# Nanobody mutants against the bacterial toxin HigB

The target was a bacterial HigB family toxin from a type II toxin-antitoxin system.

Target sequence: MRVIAVSTLRSFWDRYPDAEQPLKAWLVEATSASWTQPADIKAQYRNASVLKNRRVVFNIKGNDYRLIVAIAYKLQIVYVKFVGTHKEYDAVDAETVEMA

Starting nanobody (VHH), numbered sequentially along the chain: QVQLQESGGGLVQPGGSLRLSCAASGFTFEIYHDSWVRQAPGEGREWVSVIIEYIDLLYYVDSVKGRFTIARDNVKNTLYLLMDSLKSDDTAVYYCAKRGYYDTGRLVTYWGQGTQVTVSS

All structures and outcomes here were computed rather than measured, so real binding may differ.

## Y59→N

Binder Y59, in CDR2, lay against the helical target residues Q21, K24, A25 and V28. The predicted affinity conferred by Y59→N trailed that of the starting sequence, which remained the working design.

The nanobody settled into a different pose, with N59 only grazing target Q44. Asparagine was probably too small and polar to replace an aromatic ring spread across a helix face.

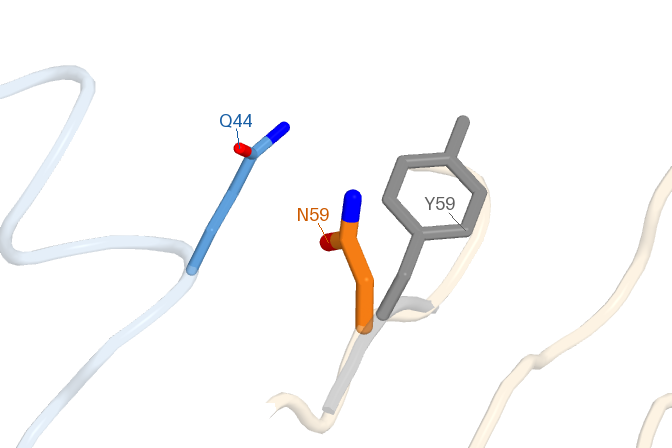
Y59→N near target Q44, with the old binder laid onto the new pose (old side chain gray, new one orange, target residues blue). These views use one predicted model apiece and draw its polar contacts as dashes; the text goes by what most predictions agree on, which may be fewer bonds.

## Y101→Q

Binder Y101, in CDR3, made only glancing contact with target R2 and L75. With Y101→Q applied, predicted binding was greatly enhanced, and this mutant became the working design.

Q101 itself just brushed target R2, but binder Y32 now packed against R2 and binder L107 against target Q76. The bulky tyrosine may have contributed little while keeping its neighbors from settling onto the target.

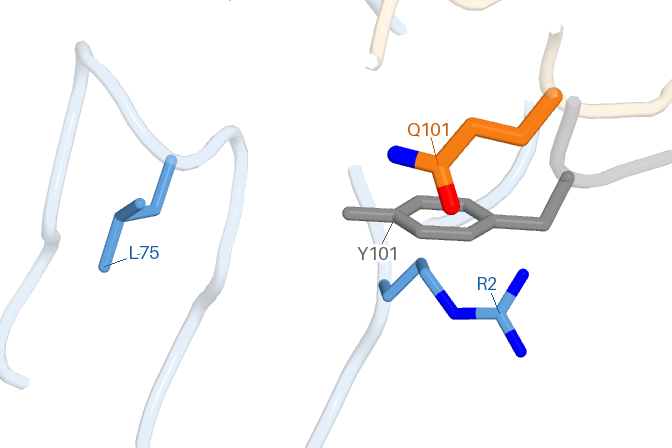
Y101→Q with target R2 and L75.

## Y32→I

Binder Y32, in CDR1, rested against R2 on a target strand. Y32→I made modelled binding stronger and was carried forward alongside Y101→Q.

I32 kept the contact with R2. Binder E30 gained a salt bridge to that arginine, and binder I52 gained packing against target L27 and V28. Meanwhile, binder L57 lost target L27 and binder L107 lost target M1. The smaller side chain plausibly left room for the charges of E30 and R2 to pair.

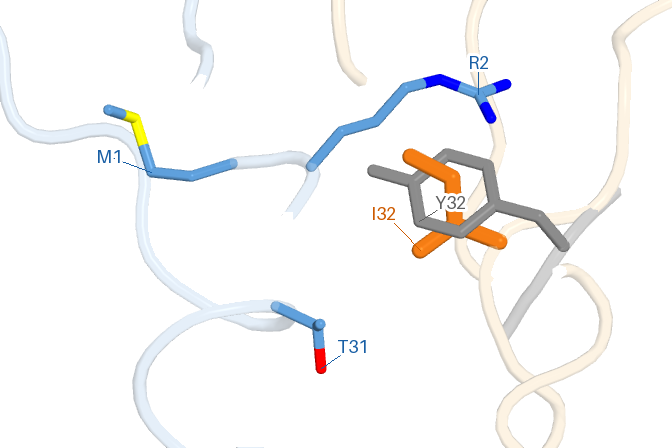
Y32→I with target M1, R2 and T31.

## L57→K

Binder L57, in CDR2, sat against the helical target residues W13 and K24. In the prediction, the L57→K mutant seemed to bind far less strongly than the working design, and it was dropped.

No reliable pose emerged, so the new contacts were unknown. A likely cause was the placement of a positive charge at a hydrophobic contact, close to the positively charged target residues K24 and R10.

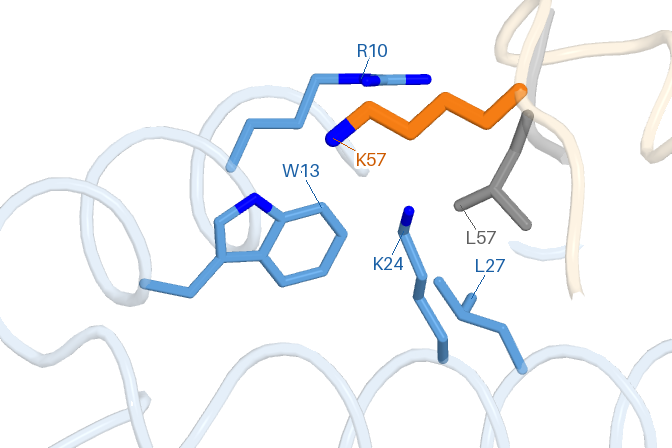
L57→K laid onto the earlier design's pose, with target R10, W13, K24 and L27.

## Y59→N again

In the current working design, binder Y59 still covered target Q21, K24, A25 and V28. With Y59→N, this binder was predicted to grip the target far worse, so tyrosine stayed.

This time the nanobody could not be placed with confidence. The gains from mutating binder positions 32 and 101 apparently could not make up for removing the ring from the target helix.

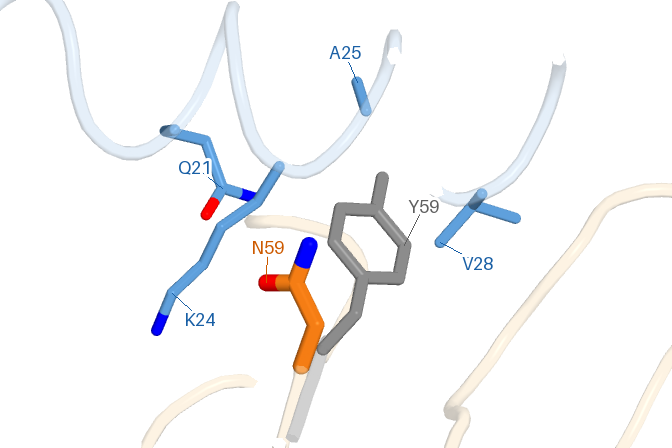
Y59→N laid onto the earlier design's pose, with target Q21, K24, A25 and V28.

## Y59→R

The next mutation put arginine in place of the same binder tyrosine, over target Q21, K24, A25 and V28. The computed affinity conferred by Y59→R fell far behind that of the working design, which was retained.

Again there was no dependable pose. Arginine is long, but it is also flexible and would bring a positive charge near target K24. Together with the asparagine mutants, this suggested that the site favored a broad, largely nonpolar ring.

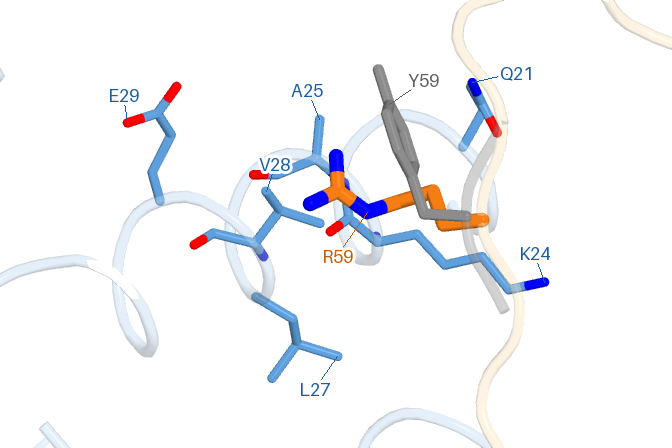
Y59→R laid onto the earlier design's pose, with target Q21, K24, A25, L27, V28 and E29.

## D56→Q

Binder D56, in CDR2, hydrogen-bonded to target R10 through its backbone. With D56→Q applied, predicted binding was roughly maintained, and the working design kept aspartate.

Q56 made the same backbone bond. Although an acidic residue beside an arginine can look important, the main chain appeared to do the work here, leaving the negative charge dispensable.

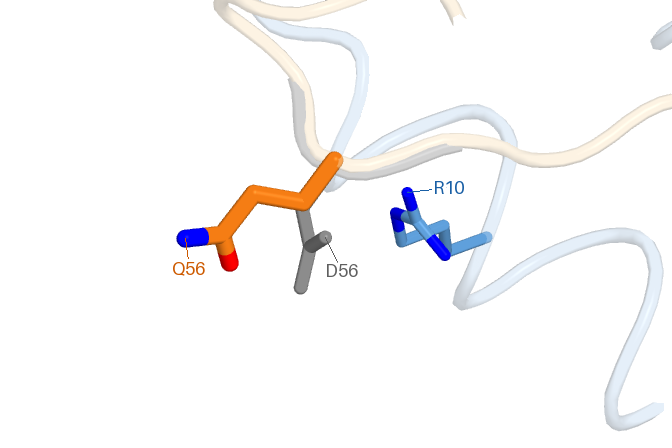
D56→Q with target R10.

## L58→W

Binder L58, also in CDR2, formed a backbone hydrogen bond with target K24. L58→W made no appreciable difference to modelled binding and was not adopted.

W58 preserved that bond and added no packing. The side chain probably pointed away from the target, where a larger ring had nothing to reach.

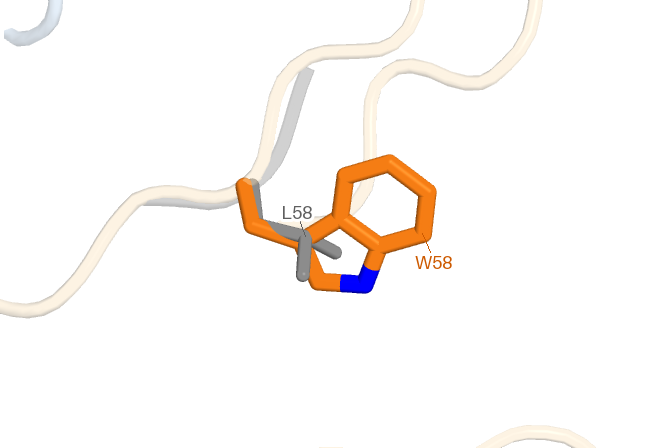
L58→W, with no target residue close enough to be drawn.

## Y54→N

Binder Y54, in CDR2, packed against target R2 and T31 and hydrogen-bonded to the backbone of target V3. The Y54→N mutant appeared in the model to bind less strongly than the working design, and it was set aside.

N54 had no lasting contact with the target. Binder I52 also lost its packing on target T31, binder D62 its packing on target Q21, and binder R99 its bond to the backbone of target S32. Asparagine was probably too short to reach the target strand, and losing that anchor may have loosened other parts of the interface.

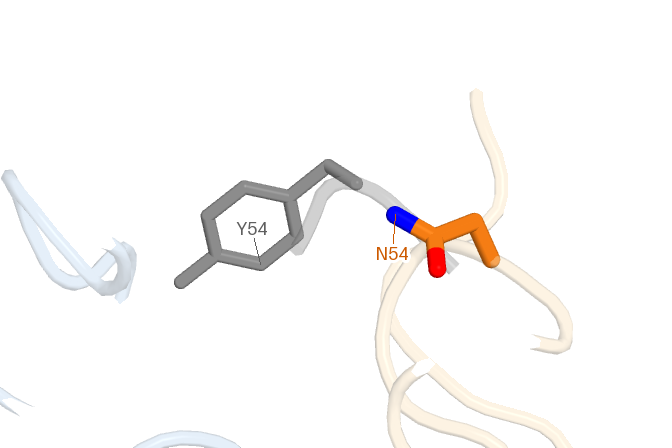
Y54→N, with the old binder laid onto the new pose and no target residue close enough to be drawn.

## I52→W

Binder I52, in CDR2, touched L27, V28 and T31 on the target helix. With I52→W, the binder was expected to grip the target about as well as before, and isoleucine was kept.

W52 covered the same residues and added a hydrogen bond to target T31, but binder Y54 lost its packing against target R2 and T31. The large indole may have gained its own contact at its neighbor's expense.

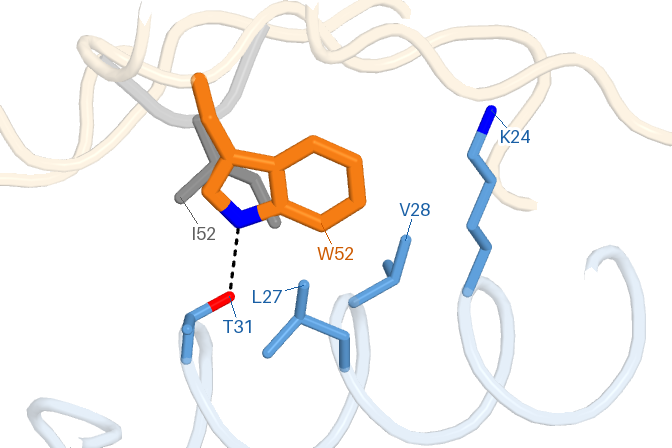
I52→W with target K24, L27, V28 and T31.

## Y54→Q

This mutation replaced binder Y54, which lay against target R2 and T31 and bonded to the backbone of target V3, with glutamine. The predicted affinity conferred by Y54→Q trailed that of the working design, so tyrosine remained.

Q54 found no stable partner on the target. Binder E30 lost its salt bridge to target R2, binder I32 lost its packing there, and framework W47 lost its hydrogen bond to target E29. Since neither amide could stand in for tyrosine, the position likely depended on the ring's surface and the reach of its hydroxyl.

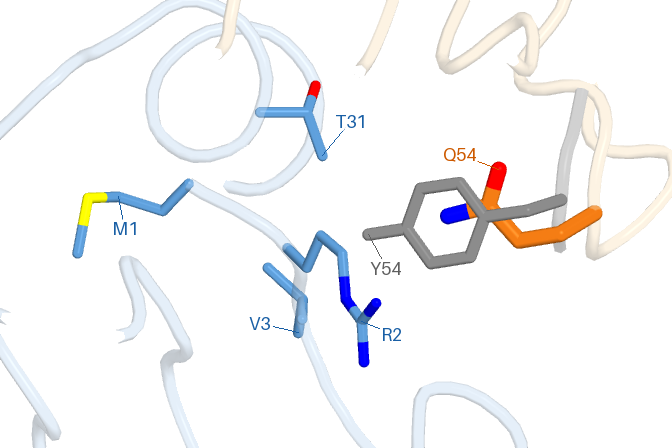
Y54→Q with target M1, R2, V3 and T31.

## H33→M

Binder H33, in CDR1, leaned on target T31 and hydrogen-bonded to target S32 at the end of the helix. With H33→M applied, computed binding was enhanced, and the mutation joined Y32→I and Y101→Q in the working design.

M33 gave up the hydrogen bond and packed against both T31 and S32. Some packing disappeared elsewhere: binder I32 with target R2, binder I52 with target L27, and binder Y54 with target T31. Flexible, nonpolar methionine may have fitted the helix end better than histidine, though the contacts alone did not explain the gain.

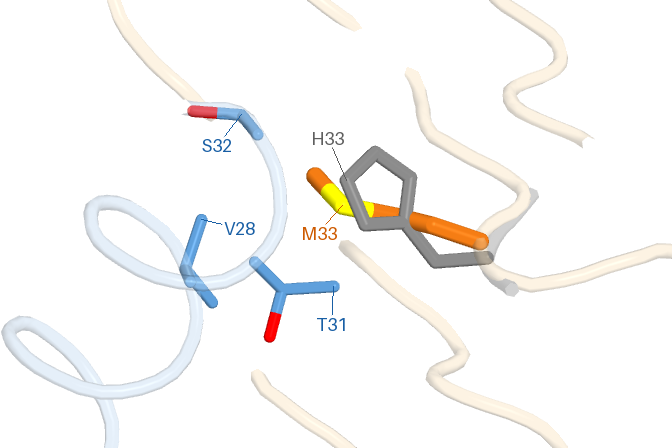
H33→M with target V28, T31 and S32.

## R99→T

Binder R99, in CDR3, hydrogen-bonded to target S34 and to the backbone of target T31 and A33, while resting on target S32. R99→T made predicted binding much weaker and was not kept.

The pose changed, leaving T99 in marginal contact with target L75. Arginine suits the end of a helix, where exposed carbonyl oxygens can accept hydrogen bonds from its charged tip. Threonine presumably lacked the length and the donors to sustain that network.

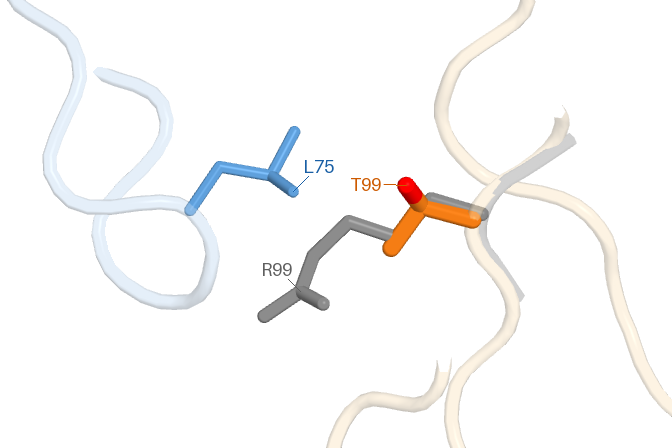
R99→T near target L75, with the old binder laid onto the new pose.

## V50→L

Binder V50, in CDR2, sat against target V28. According to the prediction, the V50→L mutant bound far less strongly than the working design, which kept valine.

L50 still touched V28, and the only contact lost was the hydrogen bond from binder W47 to target E29. That modest change did not fully account for so large a drop. One possibility was that leucine crowded a tightly fitted spot.

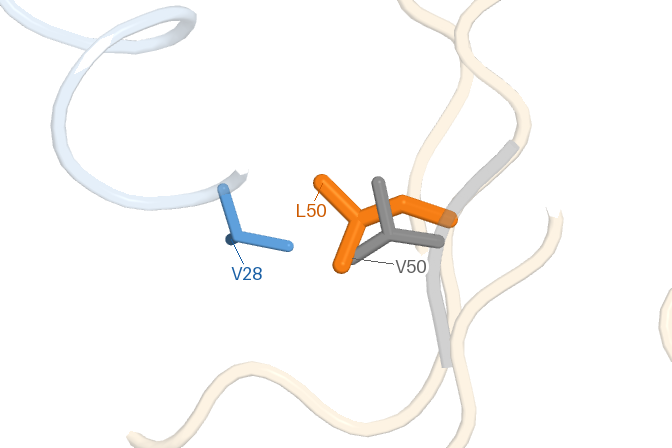
V50→L with target V28.

## I52→V

Binder I52 now contacted target V28 and T31. With I52→V, the modelled grip on the target was about the same, and the working design was left unchanged.

V52 kept only the T31 contact, while binder Q101 gained packing on target R2 and binder L107 on target M1. These shifts may have offset each other. Along with the tryptophan mutant, this suggested that position 52 accepted hydrophobic residues of quite different sizes.

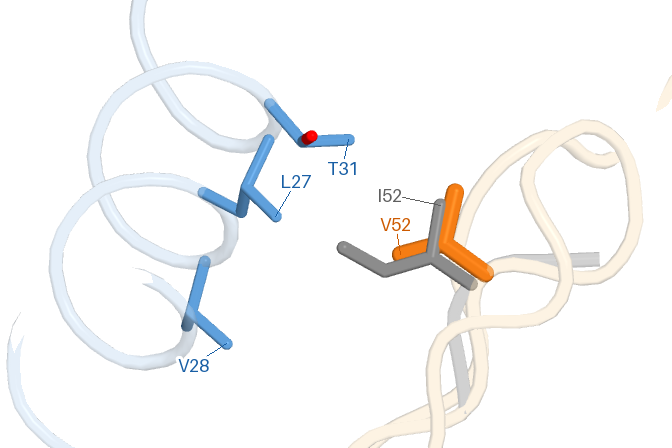
I52→V with target L27, V28 and T31.

## Y102→L

Binder Y102, in CDR3, had no consistent contact with the target. The expected affinity conferred by Y102→L roughly equaled that of the working design, and the mutation was not carried forward.

L102 likewise stayed off the target, while binder L107 traded target Q76 for M1. Position 102 probably lay outside the binding surface.

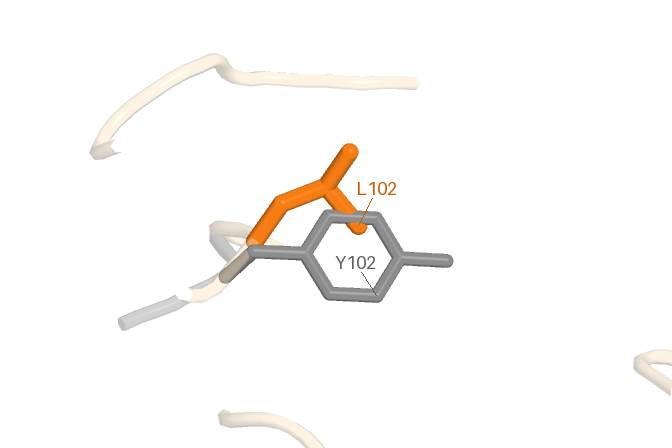
Y102→L, with no target residue close enough to be drawn.

## I31→T

Binder I31, in CDR1, made no persistent target contact either. With I31→T applied, predicted binding was essentially maintained, and the working design kept isoleucine.

The new threonine also found no partner. This side chain likely faced solvent, so its polarity mattered little to the interface.

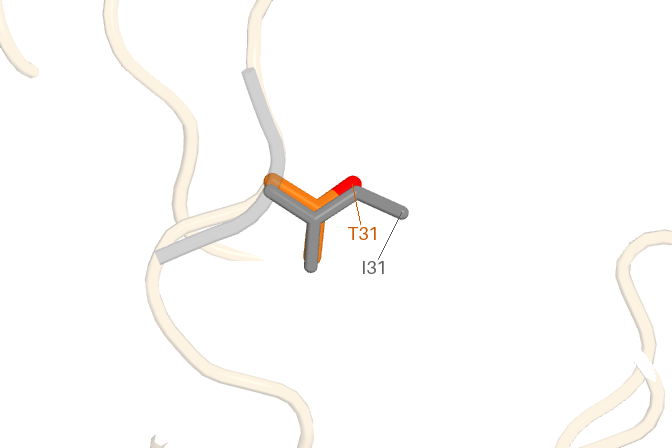
Binder mutation I31→T, with no target residue close enough to be drawn.

## Resulting design

The best design overall carried Y32→I, H33→M and Y101→Q. It was predicted to bind far better than the starting nanobody, and its interface was modelled with confidence.

Final sequence: QVQLQESGGGLVQPGGSLRLSCAASGFTFEIIMDSWVRQAPGEGREWVSVIIEYIDLLYYVDSVKGRFTIARDNVKNTLYLLMDSLKSDDTAVYYCAKRGQYDTGRLVTYWGQGTQVTVSS

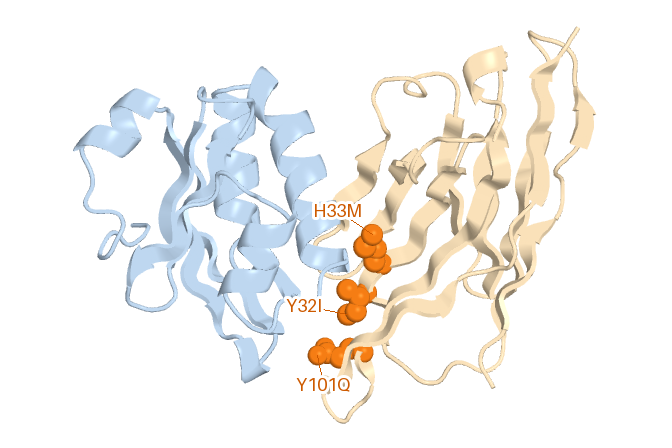
The whole final complex, with the target pale blue, the binder pale orange and the side chains that differ from the start as orange spheres.

## What the predictions favored against HigB

The predictions favored a binder that covered the target's helical surface from Q21 to S32 with closely fitted, mostly nonpolar side chains. On the binder, this meant tyrosine at 59, leucine at 57, a compact valine at 50 and methionine at 33. Position 52 accepted valine, isoleucine or tryptophan. Framework residues also took part, though none was mutated: W47 met target V28, E29 and S32, while D62, K65 and the backbone of Y60 bonded to target Q21.

The favored anchors beside this patch were binder R99, bonding to the helix end and the following loop, and binder Y54, reaching the target strand at R2 and V3. Near target R2, isoleucine at binder position 32 and glutamine at 101 were preferred to tyrosine. In the final model, that arginine formed a salt bridge with binder E30 and a hydrogen bond with binder Q101.

Binder positions 56 and 58, which bonded through their backbones, tolerated the mutations tried without improving, as did the noncontacting positions 31 and 102. The predictions argued against lysine at 57, arginine or asparagine at 59, amide side chains at 54, a short threonine at 99, and even the small step from valine to leucine at 50.